Engineer: The target is a YlxR family protein from Nitrospirota: MPEHPQRTCVSCRAKKGRAELLRLVVENGRLVYDRGKVLSGRGYHVCREKQCIDVLMRGKRLKKIFKVDVEVGSLEHLKELLISEEIT

The starting binder is an antibody Fv: VH: EVQLQQSGPGLVKPSQTLSLTCAISGDSVSNSFSLWNWIRQSPSRGLEWLGRTRVSSKIDNDYAVSVKSRITINPDTSKNQFSLQLNSVTPEDTAVYYCARELIIRNPVDYTLRTDVWGQGTMVTVSS VL: QAVVTQPASVSGSPGQSITISCTGTSSDVRRLNYVSWYQQHPGKAPKLIIYEVSKRPSGISYRFSGSKSGNTASLTISGLQAEDEANYYCSSEDGTISFGGGTKVTVL

Co-folded model of the target and the binder:
Amino acid sequence: MPEHPQRTCVSCRAKKGRAELLRLVVENGRLVYDRGKVLSGRGYHVCREKQCIDVLMRGKRLKKIFKVDVEVGSLEHLKELLISEEIT
Amino acid sequence: EVQLQQSGPGLVKPSQTLSLTCAISGDSVSNSFSLWNWIRQSPSRGLEWLGRTRVSSKIDNDYAVSVKSRITINPDTSKNQFSLQLNSVTPEDTAVYYCARELIIRNPVDYTLRTDVWGQGTMVTVSS
Amino acid sequence: QAVVTQPASVSGSPGQSITISCTGTSSDVRRLNYVSWYQQHPGKAPKLIIYEVSKRPSGISYRFSGSKSGNTASLTISGLQAEDEANYYCSSEDGTISFGGGTKVTVL
Repeated sequence: MPEHPQRTCVSCRAKKGRAELLRLVVENGRLVYDRGKVLSGRGYHVCREKQCIDVLMRGKRLKKIFKVDVEVGSLEHLKELLISEEIT
Repeated sequence: EVQLQQSGPGLVKPSQTLSLTCAISGDSVSNSFSLWNWIRQSPSRGLEWLGRTRVSSKIDNDYAVSVKSRITINPDTSKNQFSLQLNSVTPEDTAVYYCARELIIRNPVDYTLRTDVWGQGTMVTVSS
Repeated sequence: QAVVTQPASVSGSPGQSITISCTGTSSDVRRLNYVSWYQQHPGKAPKLIIYEVSKRPSGISYRFSGSKSGNTASLTISGLQAEDEANYYCSSEDGTISFGGGTKVTVL
């Protein structure tokens, strides 16, 4: 029987169940939020916490985490999708 | 054009297995752009997503945490249908059960999901 | 605990506009980026009327519109008609599908 899968947050390194983490995939040079778990390719997981998402969006950490180039415009789009739009 | 036709018994005794089938016309259960869902509805819990199956290079299933230990969803490509099995039922499992198609629509930058086709519903009563 | 909540009922007179809310129960407002709305008449299966907050499937009247502000998504029915009397459900999708408790719309 397969074990219940756990994944590691790429930002904070916490181990959590797959359902507790956001799945991201690099597809055609873009970082895409795979909310339906329908995309092929390597899944990168991150906590739903703003702090973990912000670390992910830092330029110097991006290449180390994903090992590939990621289109800058896709990062801004992803940030708008994943972080609250509440503005003080 | 896509239609889902449900079948299965409407009465199941406690501790037994609830078994339902959803037949597909106008689409294929093996269409990799379709996700095949089971959803139920009861007065006490409203609409509740149970799980889904997707057939692509492999079969991928996702189940709701609340039923994960008791549920199985299986596609059947030869009959163009998919099934629900829910083990060890109690009266709390009494509900109208729906199958539903969730369509994956790709675009150049991401995708859209739409749960756009529903079966007619099957009332299942769990009672001795 | 429910991921999203809805009022139990909303009523309006023919020709009026009504709005149904779908409010997230946590500070995770990202779940509201993928809100769908379903209409369900008695004895019938749910019917998709809005997906991705504000998009209408083909064949859905322009009287139905969706929006989001902060932690609340809204369905607005303008020009209320007798056949709009039904139950309306929002759903939030984020790896799984979570439904609100439903809102009964009564046309007075």

Where do they meet?

Analyst: With each chain numbered sequentially, the heavy chain (HC) sits mainly on the target's D34 to L39 loop. The light chain (LC) reaches target Y33, R35, R48 and the helix end around L81. The structures and binding effects here may be plausible, but all are computed, not measured.

Engineer: What happens with HC R54E, HC Y111R and LC D94S together?

Analyst: HC R54 hydrogen-bonds to the target's V38 backbone, HC Y111 packs into that loop and bonds to D34, and LC D94 engages target Y33 and R48. The mutant is predicted to impair binding. It has no reliable pose, and no single edit can be blamed.

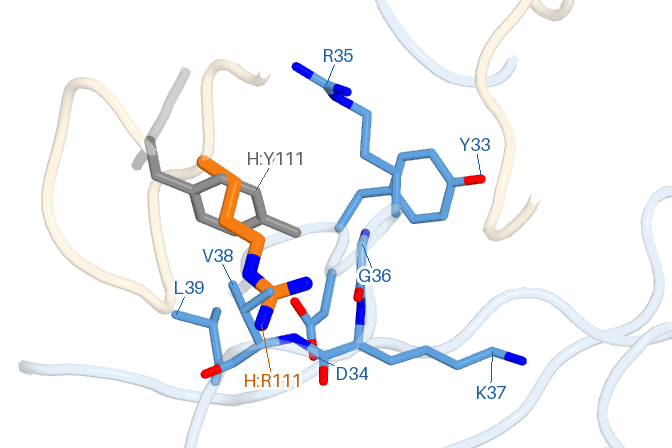
HC Y111R overlaid on the earlier pose by target Y33 to L39, with the old side chain gray, the new orange and the target blue. Throughout, dashed lines are the polar contacts of just the one model drawn; the description keeps to bonds found in a majority of the models.

Engineer: And HC R52S, R54H and Y111W?

Analyst: HC R52 hydrogen-bonds to the target's G36 backbone, on the loop that HC R54 and Y111 also hold. Predicted affinity falls, and the placement is uncertain. Tryptophan stays aromatic, but losing the arginines and the tyrosine hydroxyl may cost hydrogen bonds.

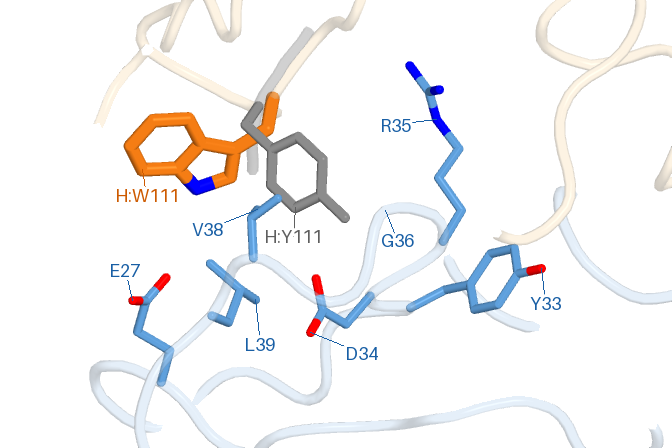
HC Y111W overlaid on the earlier pose, near target D34, R35 and L39.

Engineer: What about LC D94E alone?

Analyst: The aspartate hydrogen-bonds to target Y33 and forms a salt bridge with R48. The edit is predicted to improve binding, and this mutant becomes the current lead. Glutamate keeps those interactions and also rests against Y33, probably thanks to its extra methylene.

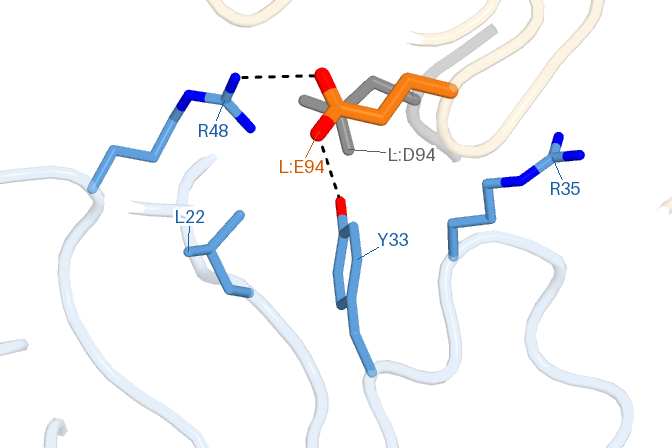
LC D94E with target Y33, R35 and R48.

Engineer: How does LC N33K fare?

Analyst: This asparagine hydrogen-bonds to the target's L81 backbone. Lysine is predicted to be severely damaging. No dependable pose emerges; a long, charged side chain may fit poorly where a short amide meets backbone.

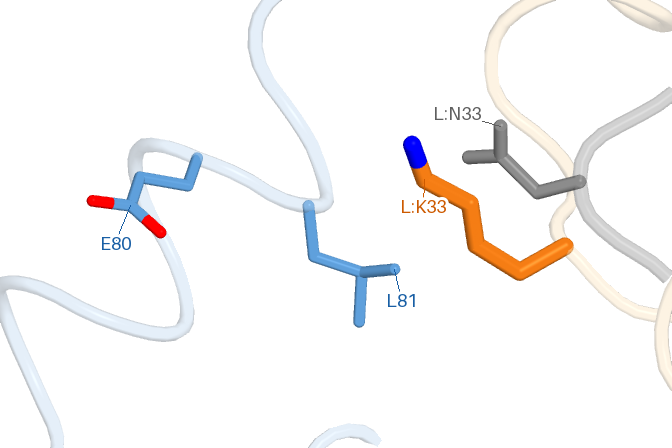
LC N33K overlaid on the earlier pose, beside target E80 and L81.

Engineer: And HC R52Y?

Analyst: In the current lead, the arginine only grazes target G36. The mutant is expected to be a much weaker binder. Its placement is unresolved, and so light a contact does not explain the loss.

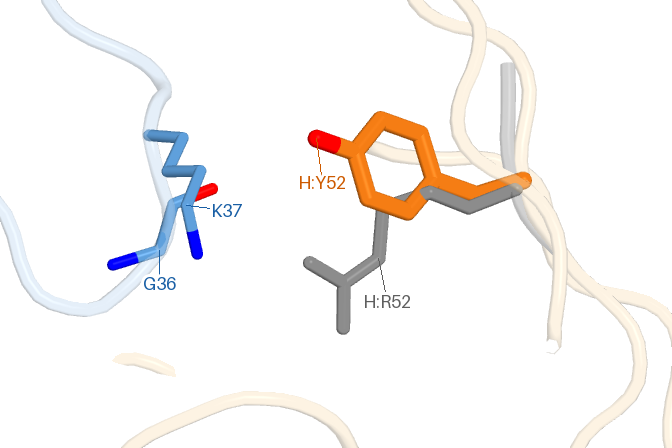
HC R52Y overlaid on the earlier pose, by target G36 and K37.

Engineer: What does LC R30F do?

Analyst: The arginine hydrogen-bonds to the backbone of target R48 and L82 and lies against S84. Phenylalanine is predicted to weaken binding, with no trustworthy pose. It removes a positive charge near target R48, but its inability to donate hydrogen bonds probably matters more.

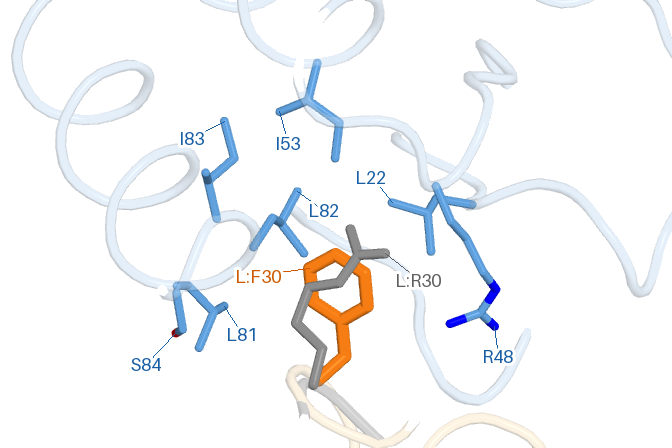
LC R30F among target R48, L82 and S84.

Engineer: Suppose HC Y111K comes with LC V29L and R30H.

Analyst: HC Y111 holds the target's D34 loop, LC V29 touches target I87, and LC R30 bridges the target's R48 and L82 backbones. Predicted affinity falls sharply. Without a credible pose, lost ring packing and lost hydrogen bonds are only possible causes.

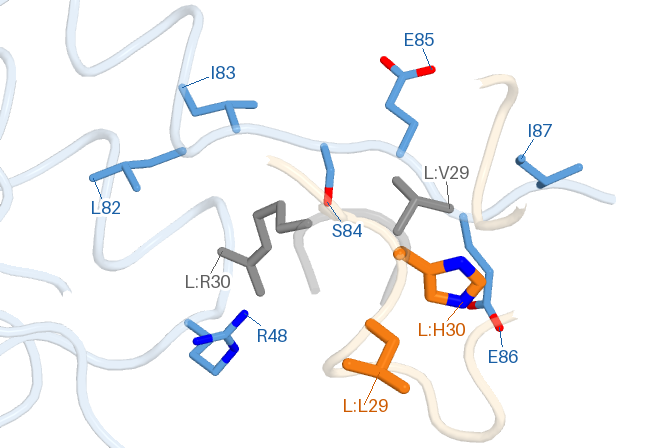
LC R30H and V29L overlaid on the earlier pose, near target R48, L82 and I87.

Engineer: What of HC L35G, HC V109Y and LC D28F?

Analyst: HC L35 contacts target V38, HC V109 contacts target H77, and LC D28 pairs with target R48. The combination is predicted to impair binding greatly and cannot be placed reliably. Lost packing, added bulk or the missing charge could each contribute.

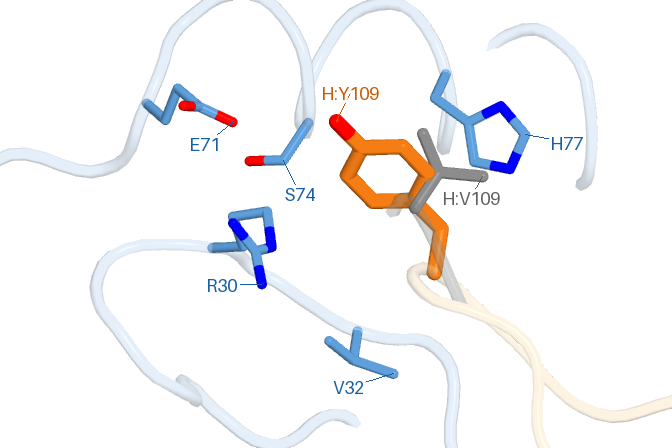
HC V109Y with target R30, S74 and H77.

Engineer: And LC S27N, R30E and Y34L?

Analyst: LC S27 brushes target E86, LC R30 makes its backbone bonds, and LC Y34 leans on target R35. Together these edits are predicted to be highly damaging. There is no convincing pose; glutamate cannot replace arginine as a donor, though its share of the loss is unknown.

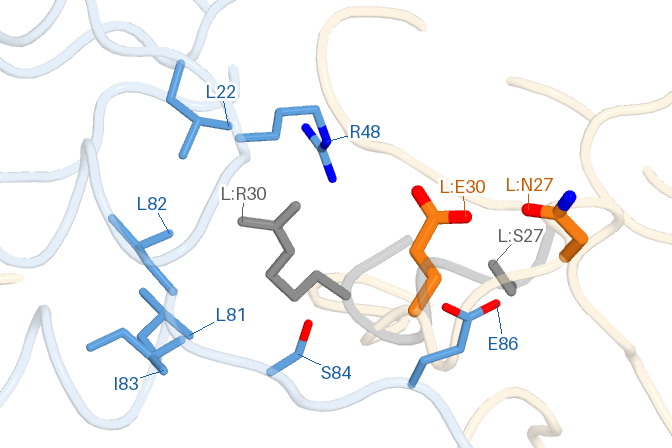
LC R30E and S27N overlaid on the earlier pose, near target R48, L82 and E86.

Engineer: How about HC L35I, HC N107R and LC I97M?

Analyst: HC L35 rests on target V38, while the others make no lasting contact. Predicted affinity rises, so all three edits enter the current lead. HC I35 merely skims V38, and HC R107 and LC M97 still hold nothing steadily. Target R35 even loses its packing with HC Y111 and its salt bridge to LC E52. The contacts do not explain this gain.

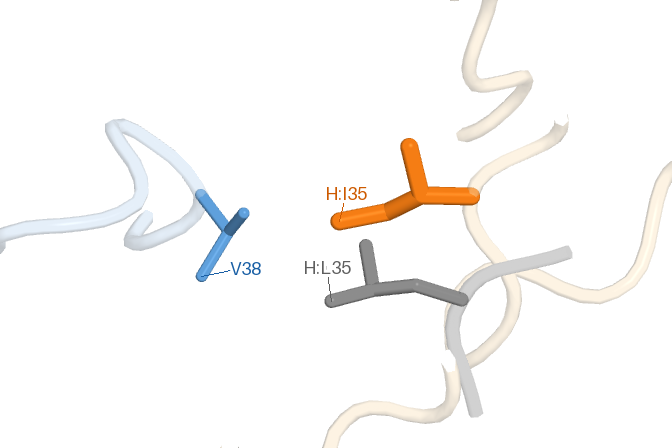
HC L35I beside target V38.

Engineer: What follows from HC R52E?

Analyst: The arginine now bonds to the target's G36 backbone, close to the like charge of R18. Glutamate is predicted to weaken binding drastically, with no settled pose. Although an acid might complement R18, both it and tyrosine may lack the long donor group that this backbone seems to favor.

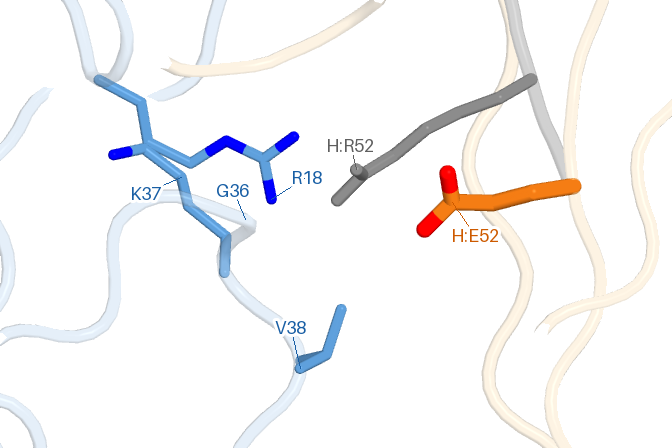
HC R52E with target R18, G36 and K37.

Engineer: And HC P108Y?

Analyst: This CDR-H3 proline has no stable target contact. Tyrosine is predicted to strengthen binding and joins the current lead. Its ring lies against target R30, S74 and H77, and it hydrogen-bonds to E71. The pose shifts: HC D62 pairs with target R18 and HC I35 settles onto V38, while HC R54 and I104 lose their packing there. The gain plausibly comes from a ring with a polar tip covering more surface, though the shift may contribute.

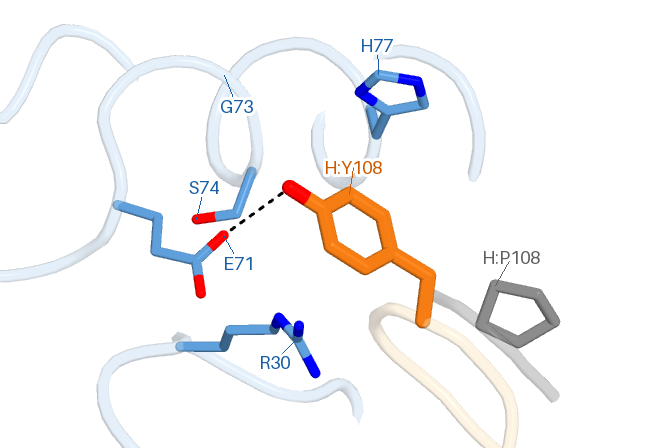
HC P108Y by target R30, E71, S74 and H77, with the old binder overlaid on the new pose.

Engineer: What about HC D110M?

Analyst: The aspartate sits against target L81. The mutant is expected to be a far weaker binder, and its pose is uncertain. Methionine would seem to suit a leucine neighbor, so that contact offers no explanation. Perhaps aspartate helps shape CDR-H3.

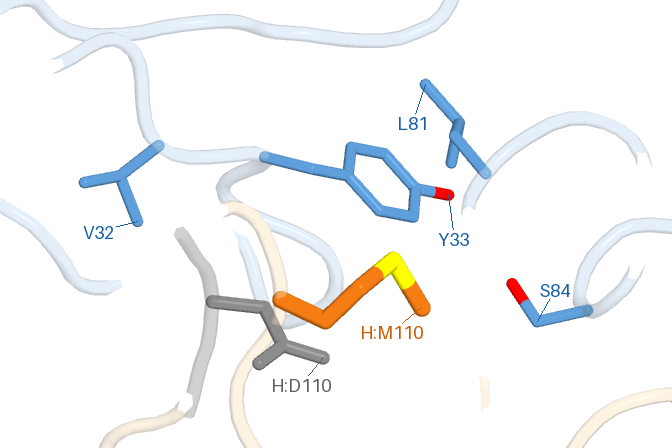
HC D110M near target V32, Y33 and L81.

Engineer: How does LC Y34W compare?

Analyst: The tyrosine lies against target Y33 and R35. Tryptophan is predicted to be tolerated, leaving binding about the same, and the current lead keeps tyrosine. The larger ring touches the same residues while some HC contacts rearrange, suggesting that either aromatic serves.

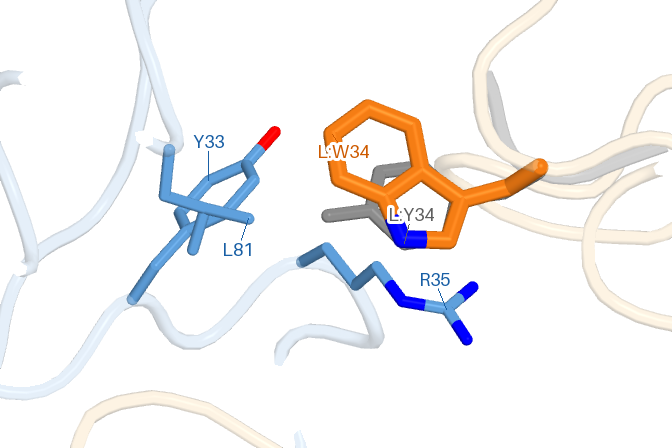
LC Y34W with target Y33, R35 and L81.

Engineer: And LC E94G?

Analyst: The glutamate holds target Y33 and pairs with R48. Its removal is predicted to impair binding. Glycine makes no persistent contact, and LC D28 also loses its salt bridge to R48. Contacts gained elsewhere apparently cannot replace an acid reaching this basic spot.

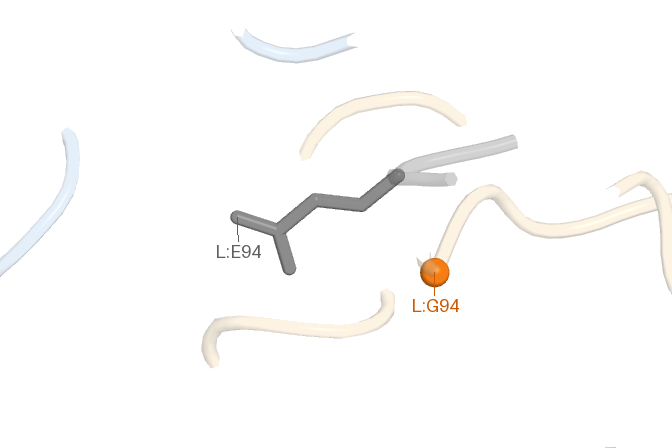
LC E94G, with the old binder overlaid on the new pose and no target residue near enough to draw.

Engineer: What does LC R30D do?

Analyst: Besides its backbone bonds, the arginine now packs along target R48 and I83 to E85. Predicted affinity falls. Aspartate finds no steady partner, even with R48 nearby, and the LC D28 salt bridge disappears. Reach and hydrogen bonding seem to outweigh simple charge matching.

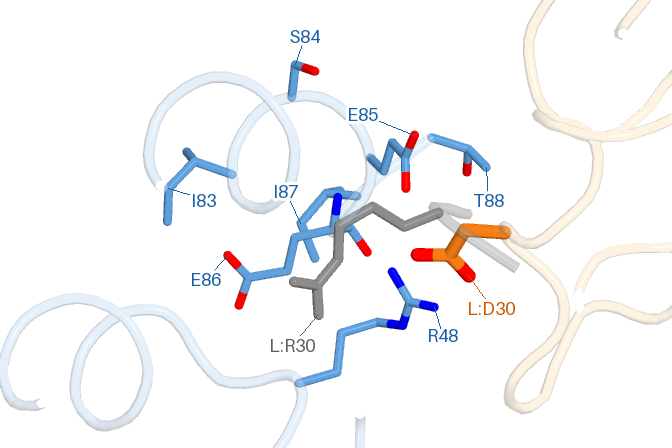
LC R30D near target R48 and I83 to T88.

Engineer: What happens with HC Y108G, HC V109D and LC E94P?

Analyst: HC Y108 covers target R30, S74 and H77 and bonds to E71. HC V109 touches target S74, H77 and L78 and pairs backbones with Y33, while LC E94 holds target Y33 and R48. The mutant is expected to be a much weaker binder. HC G108 has no lasting contact, HC D109 forms a salt bridge with target R30, and LC P94 rests on target R35. The new charge pair probably cannot offset the lost packing and polar bonds, though the edits' separate shares are unknown.

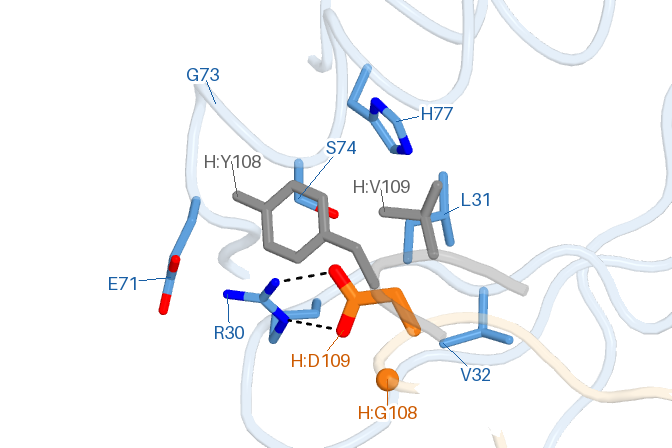
HC V109D and Y108G near target R30, E71, S74 and H77.

Engineer: And LC R30G?

Analyst: This replaces the arginine bonded to the target's R48 and L82 backbones. The edit is predicted to weaken binding. Glycine has no regular contact, and neighboring LC D28 and V29 lose their salt bridge to target R48 and packing on E85, respectively. Relieving charge repulsion again appears not to repay the loss.

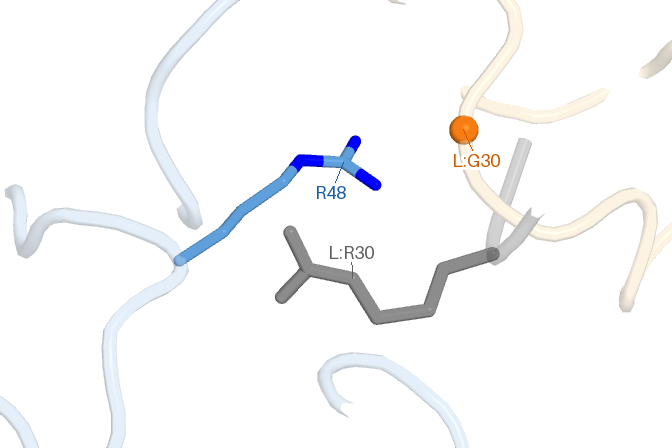
LC R30G beside target R48, with the old binder overlaid on the new pose.

Engineer: Which design comes out best overall?

Analyst: The current lead, carrying HC L35I, N107R and P108Y with LC D94E and I97M. It is expected to be a far stronger binder than the start, and its interface is modelled with confidence. Its sequence is: VH: EVQLQQSGPGLVKPSQTLSLTCAISGDSVSNSFSIWNWIRQSPSRGLEWLGRTRVSSKIDNDYAVSVKSRITINPDTSKNQFSLQLNSVTPEDTAVYYCARELIIRRYVDYTLRTDVWGQGTMVTVSS VL: QAVVTQPASVSGSPGQSITISCTGTSSDVRRLNYVSWYQQHPGKAPKLIIYEVSKRPSGISYRFSGSKSGNTASLTISGLQAEDEANYYCSSEEGTMSFGGGTKVTVL

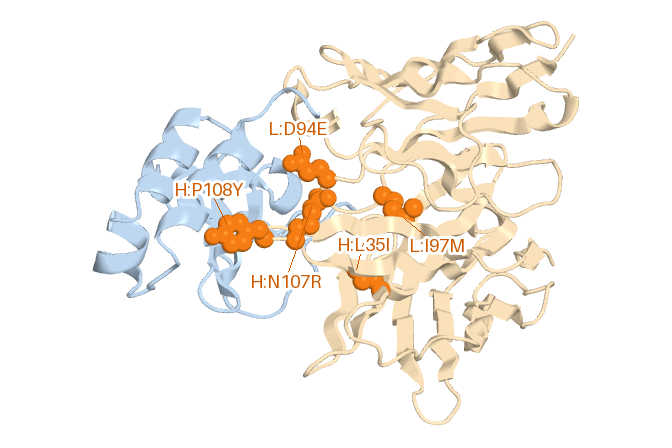
The final complex, with the target pale blue, the binder pale orange and the side chains that differ from the start as orange spheres.

Engineer: So what does this target want from a binder?

Analyst: The predictions favor arginines that hydrogen-bond to its backbone, even near like charges: HC R52 at target G36 and K37, and LC R30 at target R48 and L82. They favor an acid at LC 94, preferably glutamate, for target Y33 and R48, and tyrosine at HC 108 for the patch around target E71 and H77. Short polar side chains are preferred at LC N33 and HC D110, while LC 34 accepts tyrosine or tryptophan. HC Y111 also looks worth keeping on the target's D34 loop, although it is only ever changed alongside other edits.

The predictions argue against trading those backbone bonds for charge matching, trimming LC R30 or E94 to glycine, or putting lysine at LC 33 or methionine at HC 110.